The target is a bacterial phosphoribosyltransferase: MDTLYDRAEAGRELARLLKSYEKETPIILGMPRGGVVVAYEIASLLHAPLDVIVTRKIGAPNQPEFAIGAIAPGDIVLLNKEVIKDIQLSNTEIQSLIDNETQEMKRRLKLYRGNRPAIDVKNKTIIVADDGLATGLTALAAIRSLRQLHPKKIILAMGACARDSTKRLQQEVDELICLLTPEPFYAVGQWYRYFDQTTDEEVIQLLTLNRNALSEIAMIQERAE

The starting binder is a nanobody, numbered sequentially along its chain: QVQLVESGGGLVQAGGSLRLSCAASRSGTRFYLMGWYRQAPGKQRELVADIDDDGNTKYADSVKGRFTIARDNAKNTAYLQMNSLKPEDTAVYYCNALEDDPIALLLWGQGTQVTVSS

Predicted starting complex, target first:
Amino acid sequence: MDTLYDRAEAGRELARLLKSYEKETPIILGMPRGGVVVAYEIASLLHAPLDVIVTRKIGAPNQPEFAIGAIAPGDIVLLNKEVIKDIQLSNTEIQSLIDNETQEMKRRLKLYRGNRPAIDVKNKTIIVADDGLATGLTALAAIRSLRQLHPKKIILAMGACARDSTKRLQQEVDELICLLTPEPFYAVGQWYRYFDQTTDEEVIQLLTLNRNALSEIAMIQERAE
Amino acid sequence: QVQLVESGGGLVQAGGSLRLSCAASRSGTRFYLMGWYRQAPGKQRELVADIDDDGNTKYADSVKGRFTIARDNAKNTAYLQMNSLKPEDTAVYYCNALEDDPIALLLWGQGTQVTVSS
Repeated sequence: MDTLYDRAEAGRELARLLKSYEKETPIILGMPRGGVVVAYEIASLLHAPLDVIVTRKIGAPNQPEFAIGAIAPGDIVLLNKEVIKDIQLSNTEIQSLIDNETQEMKRRLKLYRGNRPAIDVKNKTIIVADDGLATGLTALAAIRSLRQLHPKKIILAMGACARDSTKRLQQEVDELICLLTPEPFYAVGQWYRYFDQTTDEEVIQLLTLNRNALSEIAMIQERAE
Repeated sequence: QVQLVESGGGLVQAGGSLRLSCAASRSGTRFYLMGWYRQAPGKQRELVADIDDDGNTKYADSVKGRFTIARDNAKNTAYLQMNSLKPEDTAVYYCNALEDDPIALLLWGQGTQVTVSS
């Protein structure tokens, strides 16, 4: 069968492929919401810290599933040039859409992280995980945001990837791993047997579980001394 | 890595003129769309003018006939000529540019203050 069972199983499969990176003490970043489920499984097997990289797709006003762009932290805004040329949205409408998604991005970041600082990625091996790579807009926005922070290397780990987007994103990162690269590709969820929407509460729970697991490992190591 | 740098702002009397410039920090970057926006205190940022790589322009109604946008593709620079300035034109003016790429990065400058005294 050429489908993935769910995000957690995809994450476990990706984790096995990424096992050799454990020696590099990587940081795992999940793209909320669904990407955090995938990232959690990777972080668990690699005994690595888990954090979020919050991006937002910018949808057309009357067709929210139709992406005109994406945003990420550090004032990253990507726009689909062909769509911008074809859509006769006013610049005020485009800026309003960017502002709305920026507000939501900041709200989600506060919700998931609370008062905790972002994990420092400078000079670190970073594994960015998501459930899939359709157009690649949000993934590219995340990469551009991360490059501003000077990581050692960036690896993308994805469940299901569109082939054209894979070719583009391979040039932007040190390694791209996709479990499936199927054609034709219309949506990420098409390649999962179970693809229910991940909730904010689930994201928060997974982040907490990761922190608790790492704290337990540190306490065991302290006692062994 | 590419940054936009604005210049030409300042204090001017009503009825006066200013010319703003916006240049990329690196040569070789091509832009599809370059534009000027402004933000007055307590107001939303608004489009003033933009210009595409073919020279097609768009202007806010409030500046039509007074402001002219131009670009020099060889220098990768946009200009905003502002004539017949009014106190209501007082704002921080921001340049932006959209890379000439299918998935284009939108770049913003840090802004330049324009103050029009009565």

The site centres on a target strand running from Ile76 to Asn80, flanked by helices. The binder's CDR3 loop lies alongside it, with Pro102, Ala104 and Leu106 making backbone hydrogen bonds to target Lys81, Leu79 and Val77, respectively. Every structure and binding outcome here is a computer prediction, not a measurement. Each candidate is compared with the parent sequence, the best design so far, and its replacements carry forward only if it does better.

Problem: Binder Leu105 rests against target Ile76 and Leu78. True or false: L105Y would cost the binder some predicted binding.

Solution: True, predicted binding is lost. The tyrosine touches the same two residues, so in this setting it seems to add bulk and a hydroxyl without finding a new partner.

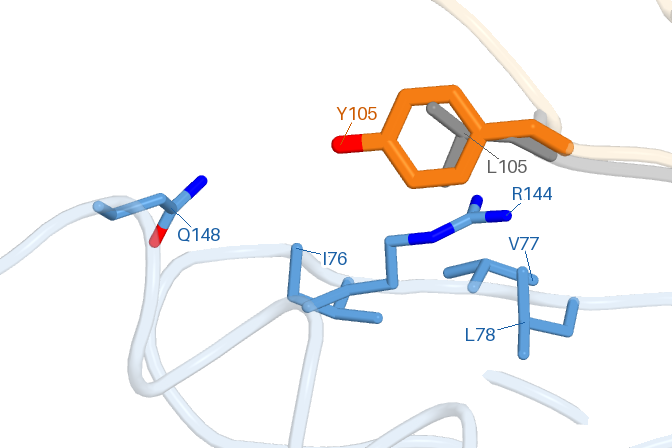
L105Y, with the old side chain in gray, the new one in orange, and target Ile76, Leu78 and Arg144 in blue. Here and below, any dashes link polar atoms that lie close in one sampled model; only those that persist from model to model count as bonds in the text.

Problem: Binder Leu106 meets target Val77 through both backbone and side chain. Any predicted binding benefit from L106R?

Solution: None. It's a major liability, and the binder can no longer be placed reliably. A charged group is probably a poor neighbour for the nonpolar valine.

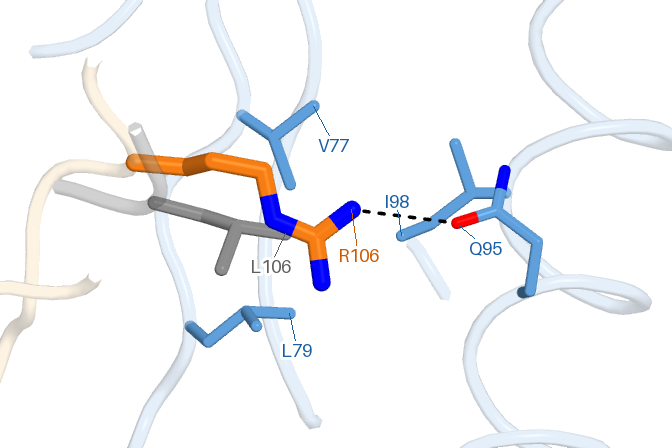
L106R beside target Val77, Leu79, Gln95 and Ile98.

Problem: Binder Asp101 forms a salt bridge with target Arg168. Does D101H improve predicted binding?

Solution: No, it's roughly neutral, and aspartate stays. Histidine gives up the bridge and only grazes target Lys81, suggesting that this charge pair contributes little.

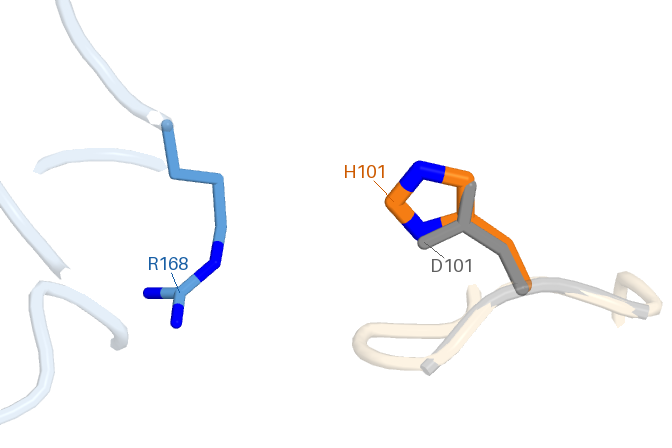
D101H with target Arg168.

Problem: Binder Ile103 nestles among target Leu78, Asn80, Leu137, Leu140 and Arg168. True or false: I103P would weaken modelled binding.

Solution: True, and severely, leaving no dependable model of the complex. Proline likely fills this leucine-rich patch poorly, and its ring may bend the backbone away from the target strand.

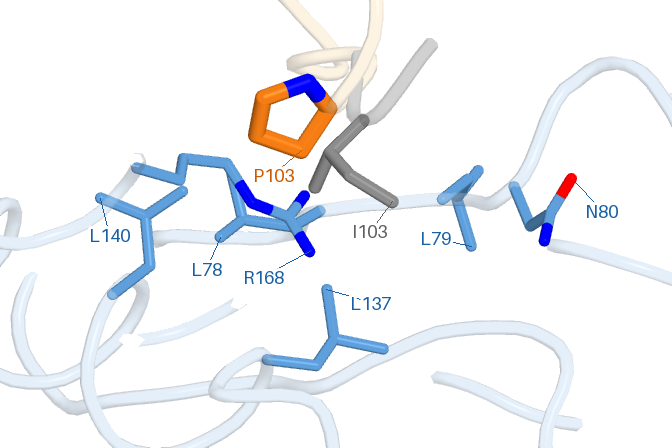
I103P among target Leu78, Asn80, Leu137, Leu140 and Arg168.

Problem: Binder Asp101 pairs with target Arg168, while Leu105 covers target Ile76 and Leu78. Any expected binding benefit from D101G/L105R?

Solution: None. The candidate fares far worse, and its placement is uncertain. Glycine may loosen the loop, or arginine may suit the nonpolar strand poorly, but the two effects cannot be separated.

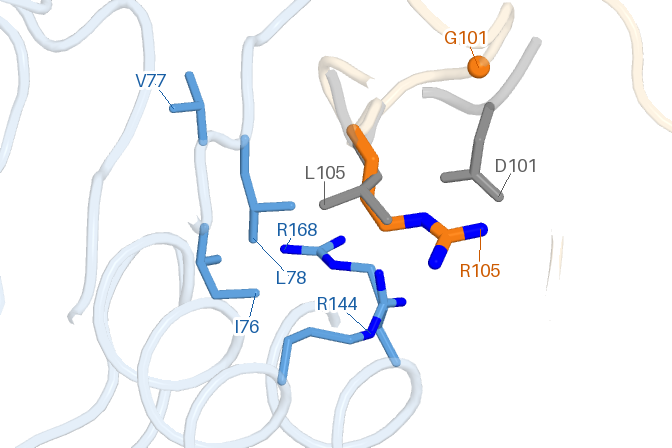
D101G/L105R with target Ile76, Leu78, Arg144 and Arg168.

Problem: Binder Ile103 has target Leu78, Leu137 and Leu140 among its neighbours. Does I103R improve computed binding?

Solution: No, it makes computed binding worse. The binder adopts a different pose, with the arginine forming a salt bridge to target Asp75. That pairing apparently cannot repay the lost hydrophobic packing.

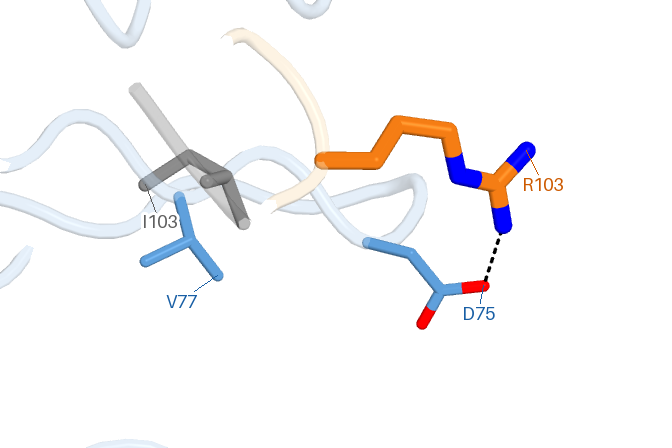
I103R with target Asp75 and Val77, the old binder laid onto the new pose.

Problem: Binder Ile103 reaches both Leu78 on the target strand and the helix bearing Leu137 and Leu140. True or false: I103L would cost some predicted binding.

Solution: True, predicted binding drops. Leucine keeps the other contacts but loses target Leu78. Since the two side chains are isomers, shape seems to matter here as well as hydrophobicity.

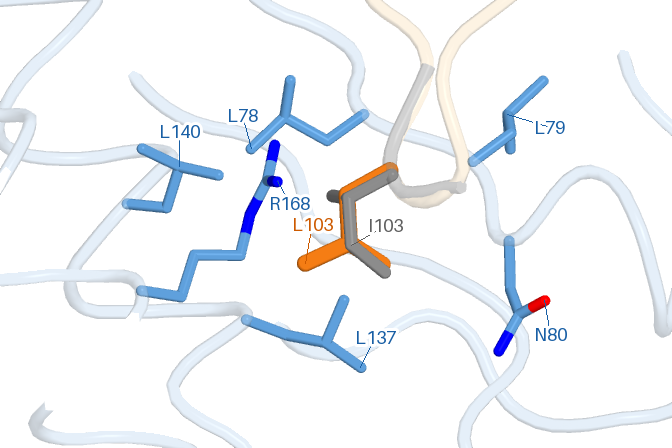
I103L among target Leu78, Asn80, Leu137, Leu140 and Arg168.

Problem: Binder Asp100 makes a salt bridge to target Lys81, and Leu105 lies on target Ile76 and Leu78. Any modelled binding benefit from D100W/L105F?

Solution: None. The pair is a large liability and yields no trustworthy pose. Tryptophan cannot keep the salt bridge, and either ring could crowd the interface, so the blame remains unassigned.

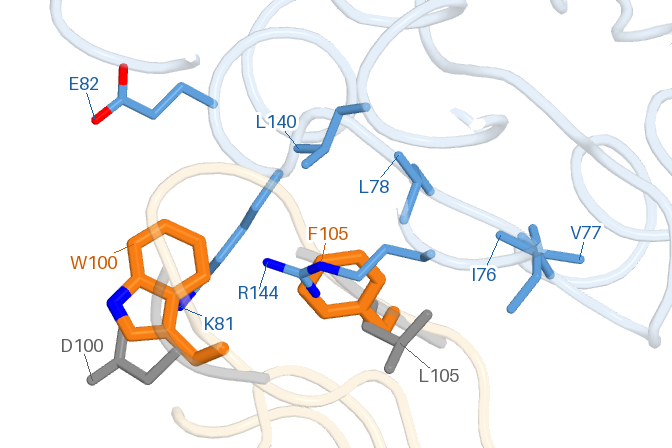
D100W/L105F with target Ile76, Leu78, Lys81 and Glu82.

Problem: The side chain of binder Leu106 leans on target Val77. Does L106Y improve predicted binding?

Solution: Yes, and this candidate becomes the parent sequence. Tyrosine keeps the Val77 contacts, extends to target Leu79, Ile94 and Ile98, and hydrogen bonds to target Asn91 and Gln95. A ring with a polar tip plausibly suits this space between strand and helix, where nonpolar residues adjoin amides.

Elsewhere, binder Asn96 takes over from Asp50 in bonding to target Asn91, binder Trp108 gains packing and a hydrogen bond with target Gln95, and binder Leu105 slips off target Ile76.

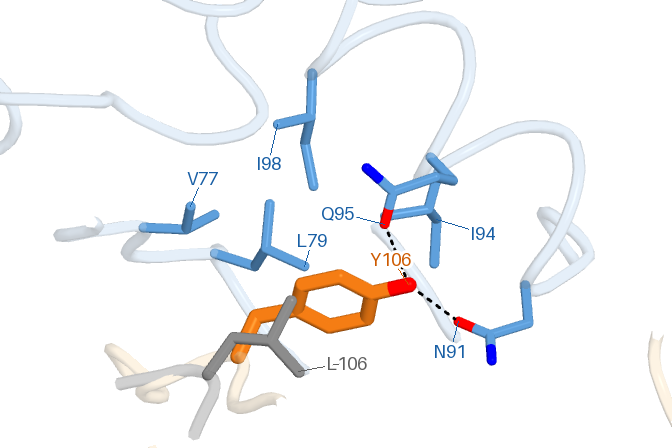
L106Y with target Val77, Leu79, Asn91, Ile94, Gln95 and Ile98.

Problem: Binder Pro102 shares a backbone hydrogen bond with target Lys81. True or false: P102I would reduce expected binding.

Solution: True, expected binding falls. The hydrogen bond survives, so the contacts don't explain the loss. Proline's rigidity may help hold the loop in shape.

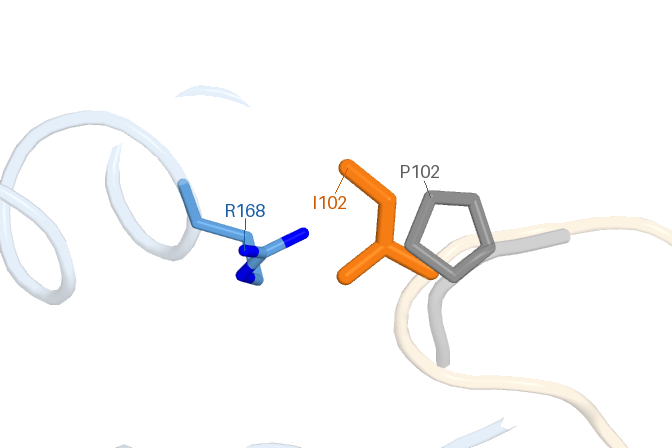
P102I with target Arg168.

Problem: Binder Leu98 sits against target Leu79, and Asp101 now just brushes target Lys81. Any predicted binding benefit from L98D/D101E?

Solution: None. It's a heavy setback, with no reliable bound arrangement. Putting a charge against Leu79 is the likelier cause, given that position 101 tolerates histidine, though neither replacement is tested alone.

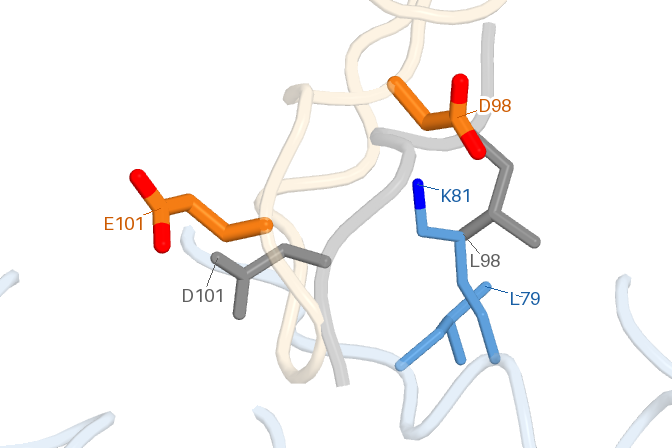
L98D/D101E with target Leu79 and Lys81.

Problem: Binder Ala104 pairs its backbone with target Leu79. Does A104Y improve modelled binding?

Solution: No, modelled binding becomes far worse, and no convincing complex emerges. There is probably too little room for a ring where the two backbones meet.

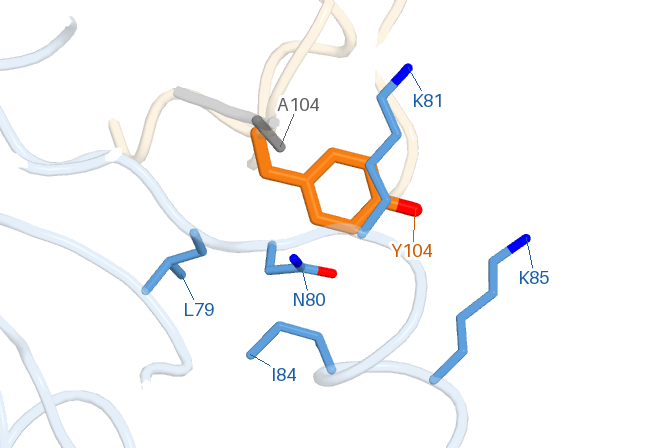
A104Y with target Leu79, Lys81, Ile84 and Lys85.

Problem: In the current parent sequence, binder Leu105 touches only target Leu78. True or false: L105Y would cost this binder some predicted binding.

Solution: False; it gains predicted binding, and the replacement is kept. Tyrosine holds on to Leu78 and adds packing and a hydrogen bond with target Arg144. Binder Leu33 and Leu47 pick up target Asn91 and Thr92, respectively, while binder Tyr37 loses its hydrogen bond to Asn91 and binder Ile103 leaves target Leu140.

The same replacement hurts the starting design. The only difference in background is Tyr106, which presumably shifts the fit enough to bring Arg144 within reach.

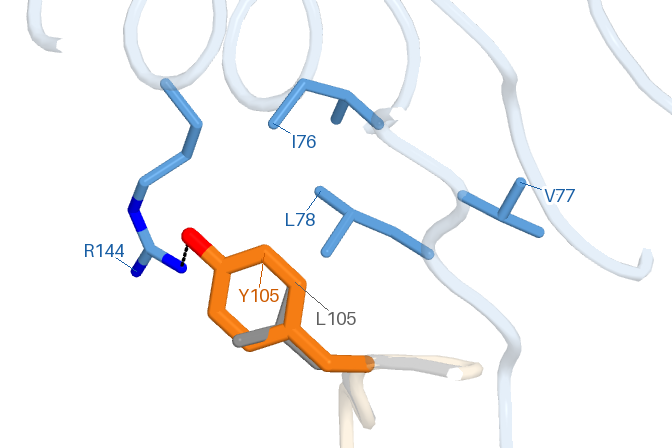
L105Y with target Ile76, Val77, Leu78 and Arg144.

Problem: Binder Glu99 makes only glancing contact with target Lys81. Any computed binding benefit from E99D?

Solution: None. It's a liability, although aspartate skims Lys81 in much the same way. Binder Leu47 loses target Thr92, and Trp108 its hydrogen bond to target Gln95. In exchange, binder Asp100 gains a backbone hydrogen bond to Lys81, and Ile103 regains target Leu140. These mixed changes offer no clear explanation.

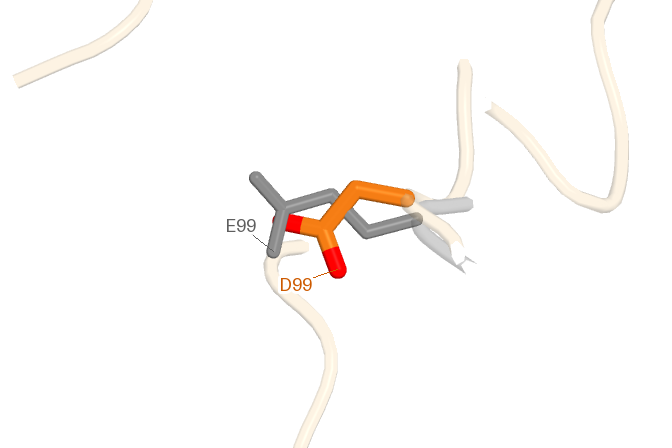
E99D, with no target residue close enough to be drawn.

Problem: Binder Ala104 is hydrogen bonded to the backbone of target Leu79. Does A104V improve predicted binding?

Solution: No, predicted binding falls sharply, and the pose is unresolved. With valine failing as tyrosine does, even modest extra bulk appears to obstruct the strand pairing.

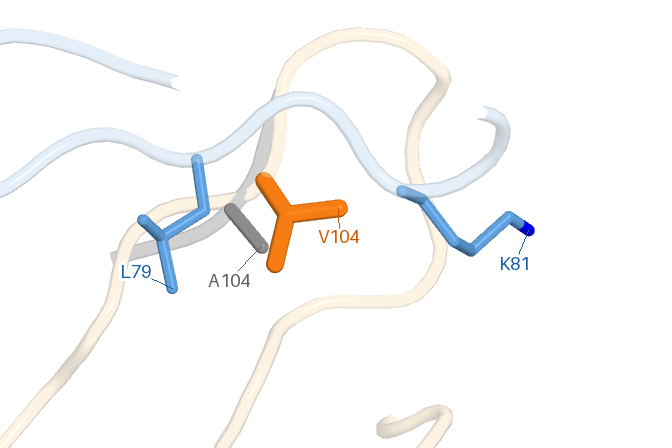
A104V with target Leu79 and Lys81.

Problem: Binder Leu33, in CDR1, touches target Asn91, while Tyr106 spans from target Val77 and Leu79 to the Asn91 helix. True or false: L33F/Y106L would cost some modelled binding.

Solution: False; modelled binding improves, and both replacements are kept. Phe33 lies against target Asn91 and Ile94, and binder Tyr37 recovers its hydrogen bond to Asn91. Leu106 retains only the Val77 contacts.

Y106L alone would recreate the first candidate, which trails the starting design, so the credit points to Phe33. Its ring may take over the job of covering the helix.

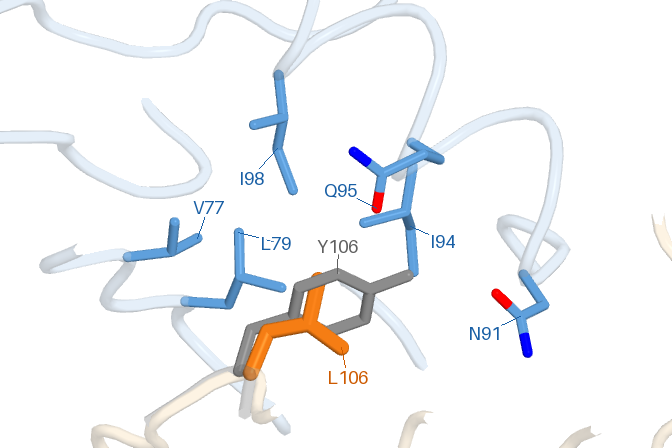
Y106L with target Val77, Leu79, Asn91, Ile94, Gln95 and Ile98.

The best design overall differs from the start by just L33F/L105Y: QVQLVESGGGLVQAGGSLRLSCAASRSGTRFYFMGWYRQAPGKQRELVADIDDDGNTKYADSVKGRFTIARDNAKNTAYLQMNSLKPEDTAVYYCNALEDDPIAYLLWGQGTQVTVSS

Its predicted binding is far better than the starting design's, and its interface is modelled with confidence. Binder Tyr105 touches target Ile76 and Leu78 and keeps its hydrogen bond to target Arg144, even without Tyr106.

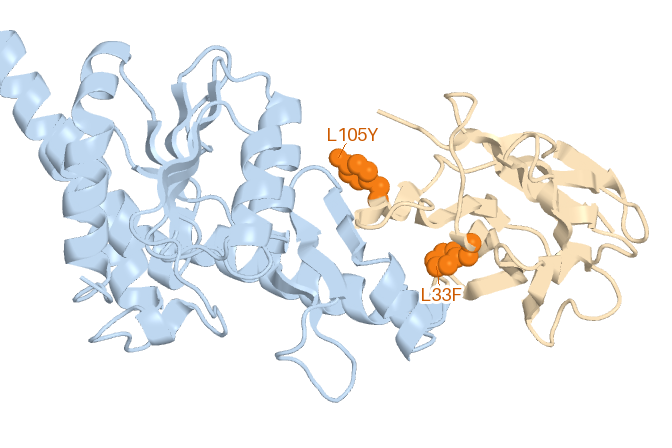
The final complex, with the target in pale blue, the binder in pale orange and the side chains that differ from the start as orange spheres.

For this target, the predictions favor a CDR3 whose backbone pairs with target Val77, Leu79 and Lys81. Along that loop they prefer rigid proline at 102, isoleucine at 103 for the leucine-rich patch, and small alanine at 104. Binder Leu98 against target Leu79 and Asp100 opposite target Lys81 look worth keeping, though each is changed only alongside another replacement. Position 101 can spare its salt bridge, whereas 99 does better with glutamate than aspartate.

They also favor an aromatic ring against target Asn91 and Ile94, supplied by binder Tyr106 or, better, by Phe33 with leucine at 106. Binder Tyr37, Leu47, Asn96 and Trp108 add to the hold on that helix, while Tyr32 rests on target Lys81 and Lys85. Tyrosine at 105 appears to pay only when it reaches target Arg144. The things to avoid are charges facing the strand's nonpolar side chains, extra bulk at 104, and changes of shape at 102 and 103.